Q: The target is a bacterial Rieske domain-containing protein, with this sequence: MARCEVCGNEYDKAFTVEMAGERHVFDSFECAIHAVAPRCAHCGCRVIGHGVEKDGVIFCCAHCAAQEGVEQLKDRV

The starting antibody Fv is: VH: QVQLVQSGAEVKKPGASVKVSCKASGYTFTDFDIHWVRQAPGQGLEWMGYIQPKKGLAKYNEKFKGKATMTSDTSASTAYMELSSLRSDDTAVYYCARNKVNGFLFPYWGQGTTVTVSS VL: DIVMTQSPSTLSASVGDRVTITCKASQSIGIELAWYQQKPGKAPKLLISDASALQSGVPSRFSGSGSGTEFTLTISSLQPDDFATYFCQQTDLLPLTFGQGTKLEIK

A: Every structure and binding effect discussed here is computed rather than measured.

Q: Numbering sequentially along the binder's heavy chain (HC) and light chain (LC), what does HC F104E in CDR-H3 do?

A: It is predicted to be harmful. An aromatic ring gives way to a negative charge, but neither version is placed reliably on the target, so contacts cannot explain the loss.

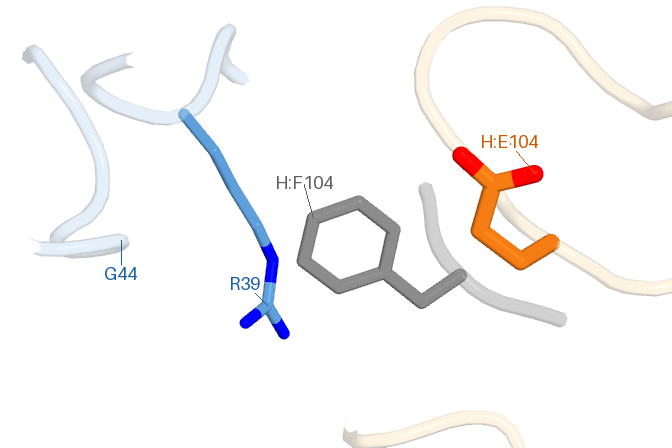
HC F104E is shown with target R39 and G44, with the old side chain gray, the new one orange and target residues blue. In every panel, a dashed line is a polar contact in that particular model; the text goes by what most predictions agree on, which may be fewer bonds.

Q: What about LC E32K, in CDR-L1?

A: Predicted binding is unchanged. Reversing the charge leaves the binder's placement uncertain, and the start remains the best design so far.

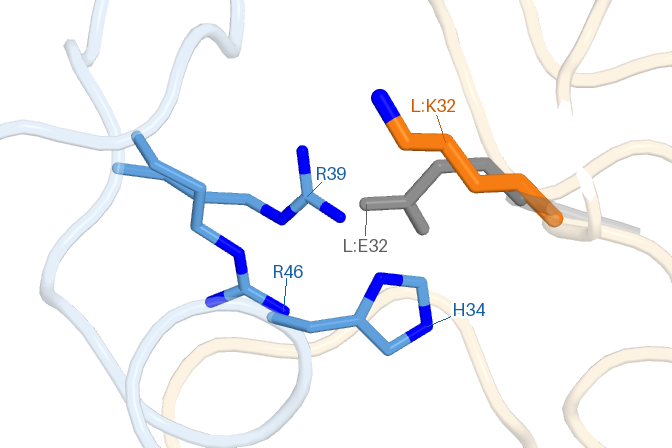
LC E32K is shown with target H34, R39 and R46.

Q: And HC N102F, in CDR-H3?

A: This variant is inferior to the start by the score. It trades a small polar amide for a bulky ring, again with no dependable structure to interpret.

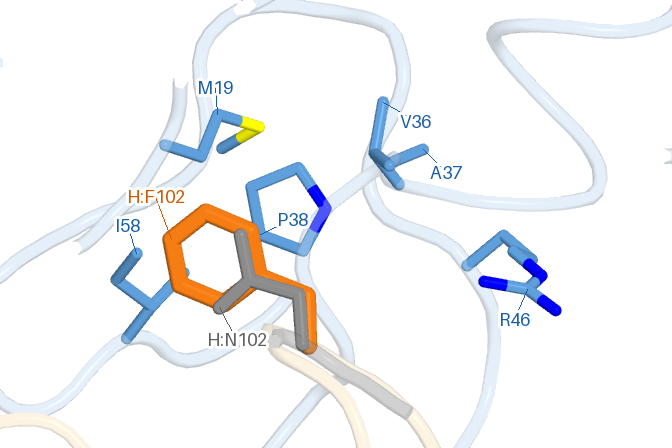
HC N102F is shown with target M19, V36, A37, P38, R46 and I58.

Q: How does LC E32D fare?

A: The modelled interface improves greatly, and this becomes the best design so far. The binder now has a well-defined position, with LC D32 forming a hydrogen bond to target H34 and a salt bridge to target R46. Glutamate has the same charge, so charge alone is not enough. Since glutamate and lysine are both longer, the likely need is a carboxylate held close to the backbone.

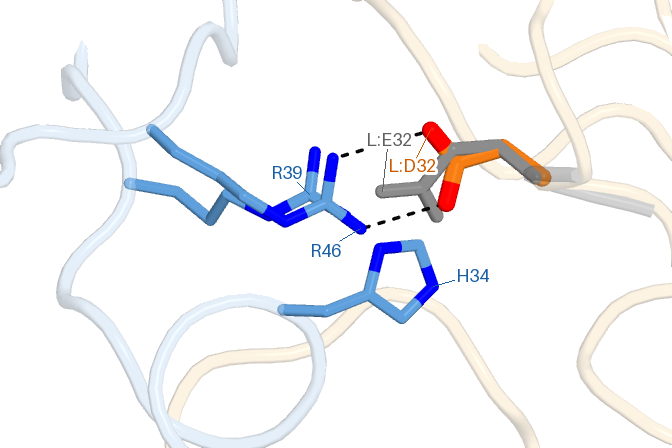
LC E32D is shown with target H34, R39 and R46.

Q: With LC D32 carried forward, what happens with LC I31T next door?

A: The swap is predicted to be harmless, though it gains nothing and is not kept. Isoleucine rests against target H34, while the smaller, more polar threonine only grazes it. That packing appears dispensable.

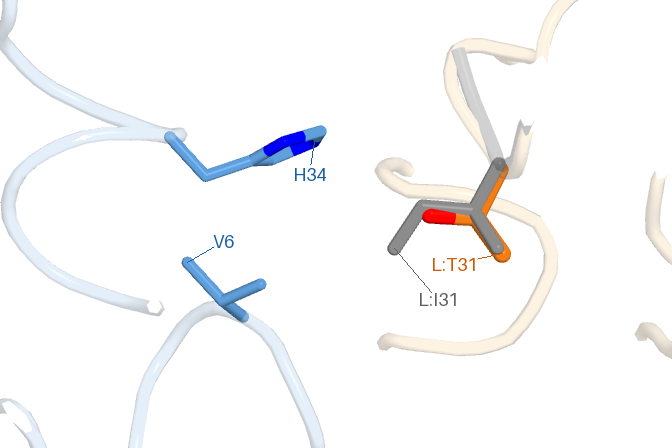
LC I31T is shown with target V6 and H34.

Q: What does HC F32H do in CDR-H1?

A: It leaves predicted binding about the same. Phenylalanine lies against target A20 and E22. Histidine keeps the E22 contact and hydrogen-bonds to the A20 backbone, while HC V101 gains packing with target A20 and V36 and a backbone hydrogen bond to E22. The added contacts bring no net benefit, so phenylalanine stays.

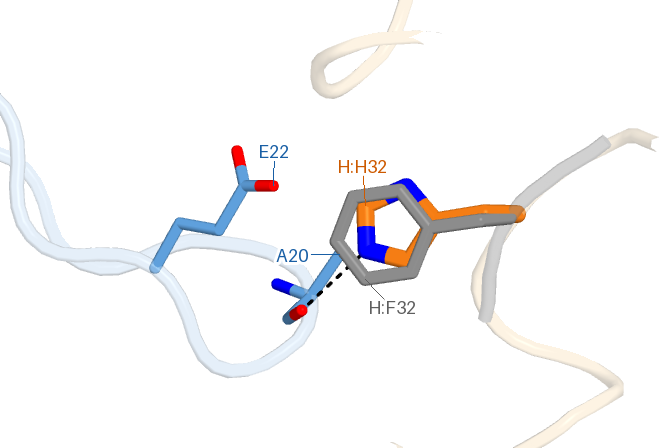
HC F32H is shown with target A20 and E22.

Q: And HC F104Y?

A: The modelled interface holds steady, and the swap is set aside. Either ring sits against target R39 and G44, and tyrosine's hydroxyl finds no new partner.

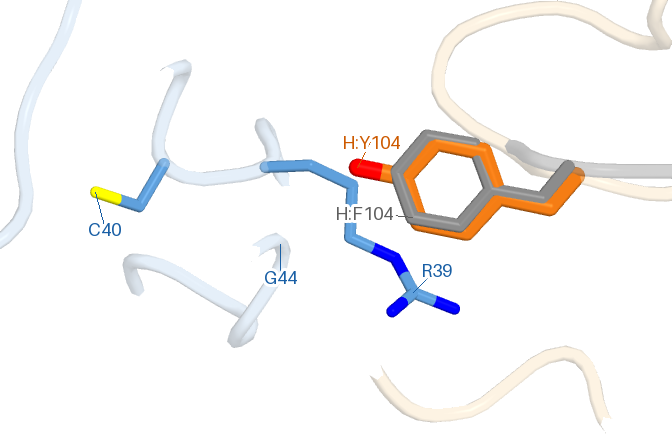
HC F104Y is shown with target R39, C40 and G44.

Q: What about HC R98Y, at the base of CDR-H3?

A: It is predicted to destabilize the complex, so arginine stays. Arginine forms a salt bridge with target E22, whereas neutral tyrosine makes no lasting contact. HC K100 turns to E22, giving up its own salt bridge with target E5. HC D31 and F32 also lose their packing against target A20 and E22, respectively. A new hydrogen bond from HC Y50 to the target A41 backbone apparently cannot compensate.

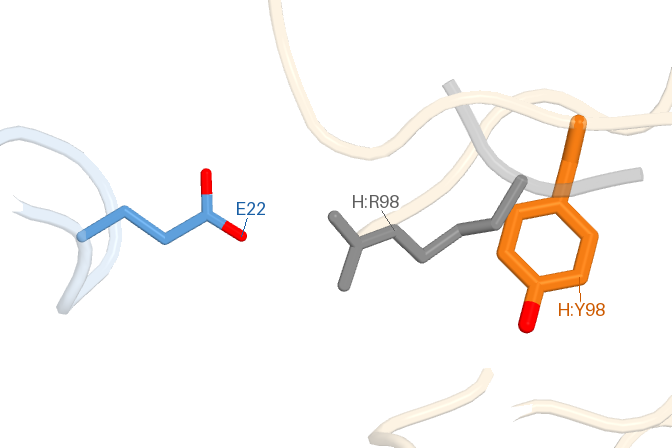
HC R98Y is shown with target E22.

Q: What happens when HC N102W, LC I31L and LC L93H come together?

A: Predicted binding is sharply reduced, and the binder loses its reliable placement. In the best design so far, HC N102 hydrogen-bonds to the target V36 backbone and fits against V36, A37 and P38. LC I31 touches target H34, and LC L93 in CDR-L3 touches target C45. Tryptophan may be too large for the asparagine's site, but no single swap can be blamed.

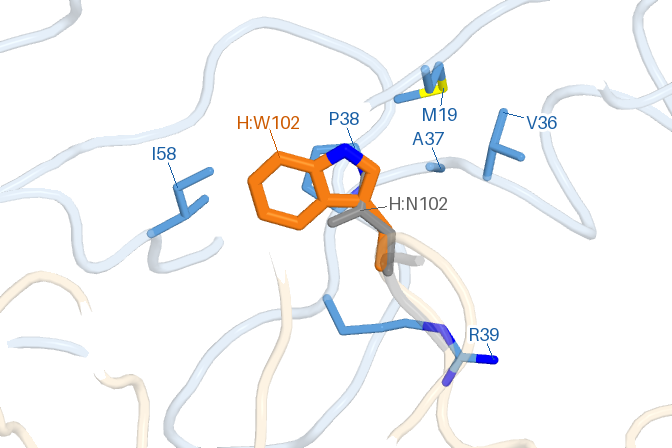
HC N102W is shown with target M19, V36, A37, P38, R39 and I58.

Q: And HC N102V with LC L93I and LC L94A?

A: The modelled interface deteriorates severely, again leaving no trustworthy placement, and neither combination is kept. Valine's side chain cannot make asparagine's hydrogen bond, and isoleucine changes the shape offered to target C45. LC L94 normally lies against target C43 and G44, with a hydrogen bond between its backbone and that of C43; alanine offers much less packing surface. Any of these changes could contribute.

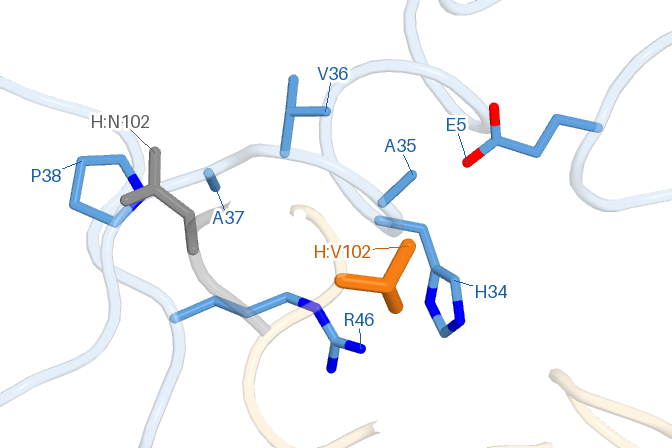
HC N102V, overlaid on the earlier design's pose, is shown with target E5, H34 to P38, and R46.

Q: How does the combination of HC F32Y, K55H and F104Y fare?

A: It is predicted to stabilize the complex, and all three swaps enter the best design so far. HC Y32 still touches target A20, and now hydrogen-bonds to its backbone and to target E22. In CDR-H2, HC H55 keeps lysine's packing against target G56 and V57 and adds a hydrogen bond to the target D55 backbone. HC Y104 preserves phenylalanine's contacts, and HC V101 gains packing with target V36.

Rings that can both pack and hydrogen-bond plausibly suit these target loops. HC F104Y made no difference alone, which points toward the other swaps, but neither is isolated.

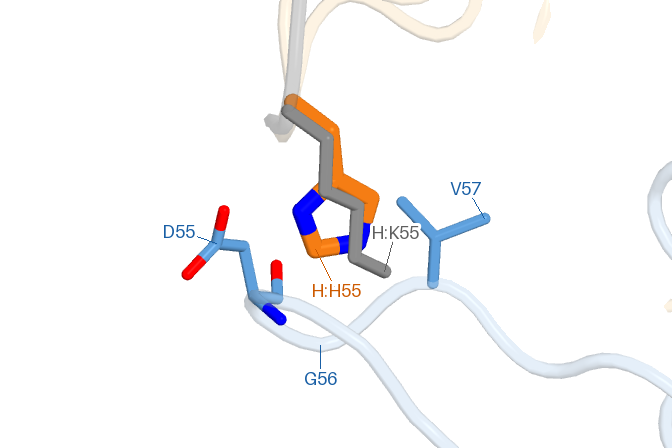
HC K55H is shown with target D55, G56 and V57.

Q: From there, what does LC D92E do in CDR-L3?

A: Predicted binding is unchanged, and aspartate stays. Both residues hydrogen-bond to target R39 through their own backbone, which probably explains why side-chain length matters little here.

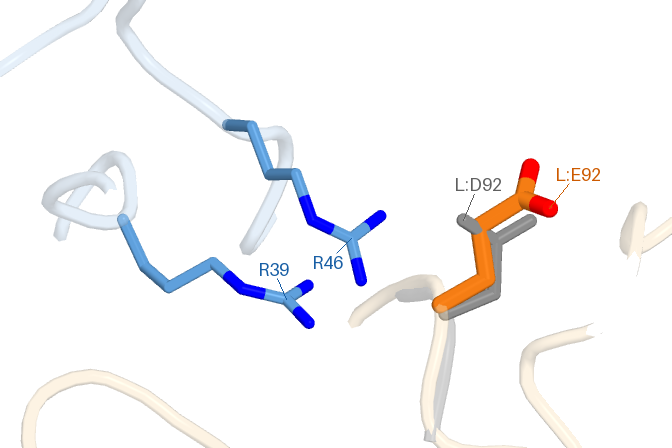
LC D92E is shown with target R39 and R46.

Q: What about HC D31E, in CDR-H1?

A: It is level with the best design so far by the score. Either acid rests on target A20, and added packing between HC Y32 and target E22 brings no clear benefit.

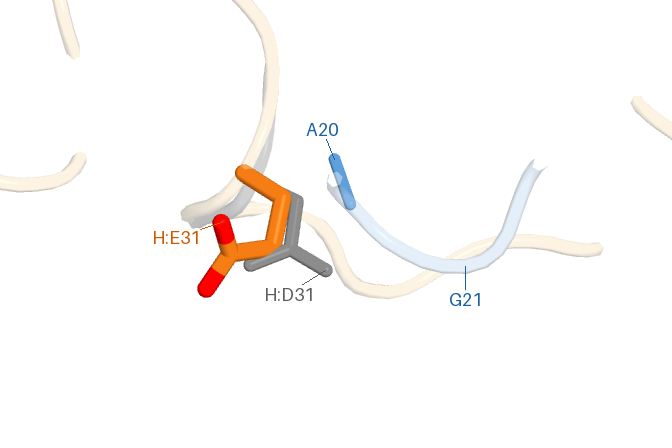
HC D31E is shown with target A20 and G21.

Q: And HC D31W, at the same position?

A: This too is predicted to be harmless, and aspartate is retained. Tryptophan reaches target G21 as well as A20, and HC V101 also meets A20. Tolerance of such different side chains suggests an exposed position at the rim of the interface.

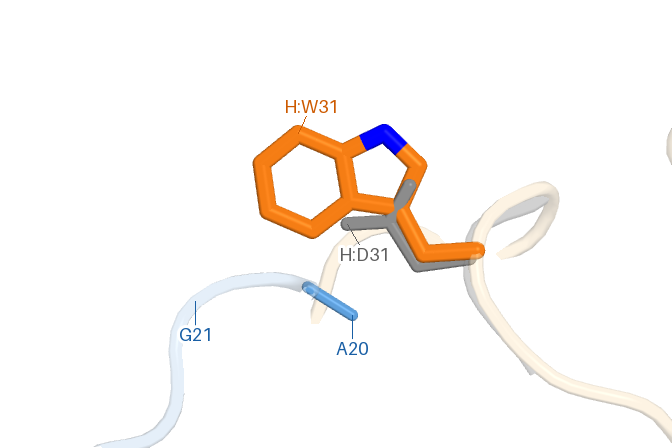
HC D31W is shown with target A20 and G21.

Q: How does HC Y50F in CDR-H2 compare?

A: The modelled interface is neither better nor worse, so tyrosine stays. It only brushes target A41, and phenylalanine makes no persistent contact. The hydroxyl seems to contribute little in this setting.

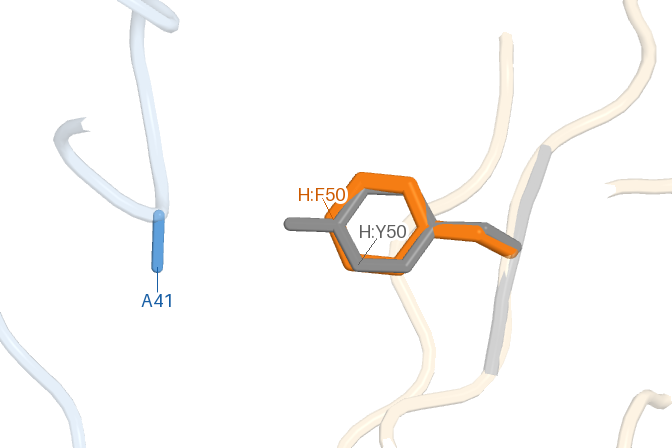
HC Y50F is shown with target A41.

Q: What does HC L57F do in the same loop?

A: Predicted binding is improved, making this the best design so far. Leucine touches only target V57, whereas phenylalanine also reaches target A41, F59 and E68. The broader ring probably covers this largely nonpolar patch more fully. HC Y50 gains a hydrogen bond to the target A41 backbone, while HC K59 loses one to the target H42 backbone.

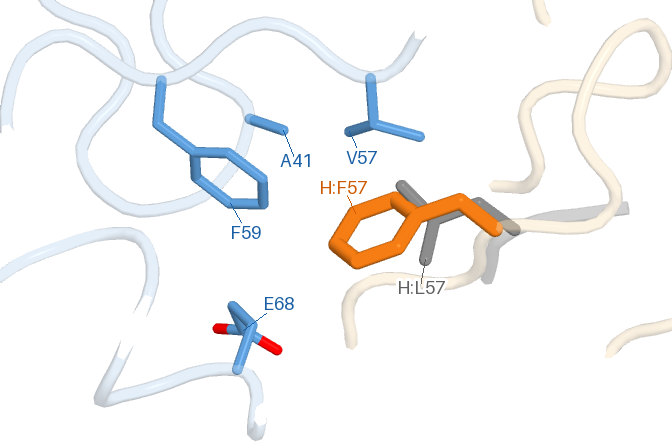
HC L57F is shown with target A41, V57, F59 and E68.

Q: And HC R98T?

A: The swap is predicted to be harmful and is dropped. Short, uncharged threonine loses the salt bridge to target E22. As with tyrosine at this position, HC K100 leaves target E5 for E22. HC Y32 also loses its hydrogen bonds to target A20 and E22, although LC D32 gains a salt bridge with target R39. Both replacements suggest that arginine satisfies E22 while freeing HC K100 to pair with E5.

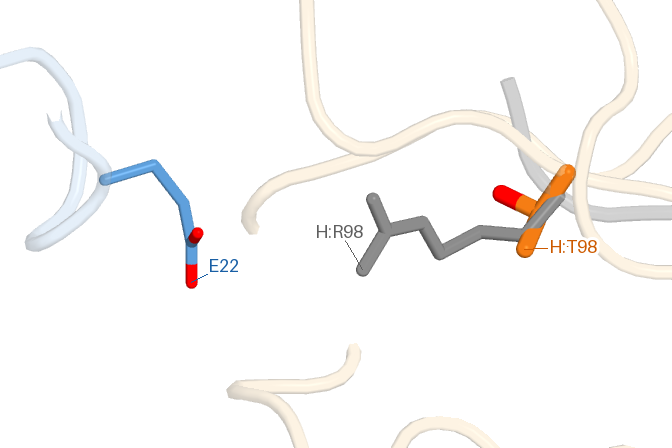
HC R98T is shown with target E22.

Q: Which design ranks highest overall?

A: The one carrying LC E32D with HC F32Y, K55H, L57F and F104Y. It is far superior to the start by the score, and its interface is modelled with confidence. Its sequence is: VH: QVQLVQSGAEVKKPGASVKVSCKASGYTFTDYDIHWVRQAPGQGLEWMGYIQPKHGFAKYNEKFKGKATMTSDTSASTAYMELSSLRSDDTAVYYCARNKVNGYLFPYWGQGTTVTVSS VL: DIVMTQSPSTLSASVGDRVTITCKASQSIGIDLAWYQQKPGKAPKLLISDASALQSGVPSRFSGSGSGTEFTLTISSLQPDDFATYFCQQTDLLPLTFGQGTKLEIK

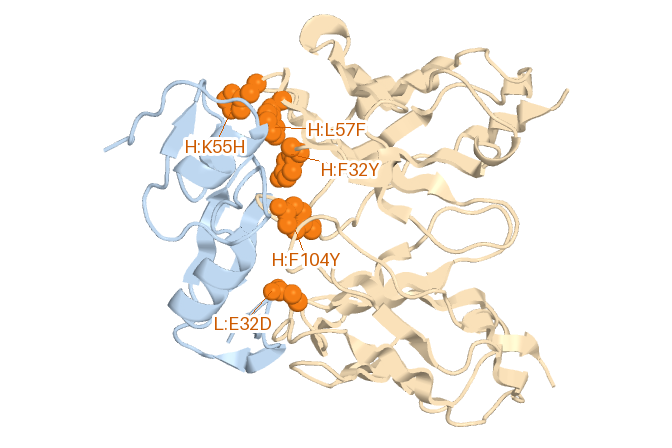
The whole final complex is shown with the target pale blue, the binder pale orange and side chains that differ from the start as orange spheres.

Q: What does this target want from a binder?

A: The predictions most clearly favor a short acid at LC 32 for target H34 and R46, arginine at HC 98 for target E22, and an aromatic ring at HC 57 over target A41, V57 and F59. They also favor, as a group, tyrosine at HC 32 and histidine at HC 55 bonding to target loops, with tyrosine at HC 104 against target R39 and G44, where phenylalanine fares similarly.

They favor keeping the compact, polar HC N102 against the target V36 backbone, and LC L93 and L94 along target C43 to C45, though the evidence for the leucines comes only from combined swaps. HC 31, HC 50, LC 31 and LC 92 tolerate the single swaps examined. The predictions argue against a longer charged side chain at LC 32 and against removing HC R98, and, less certainly, against an acid at HC 104 or a bulky ring at HC 102.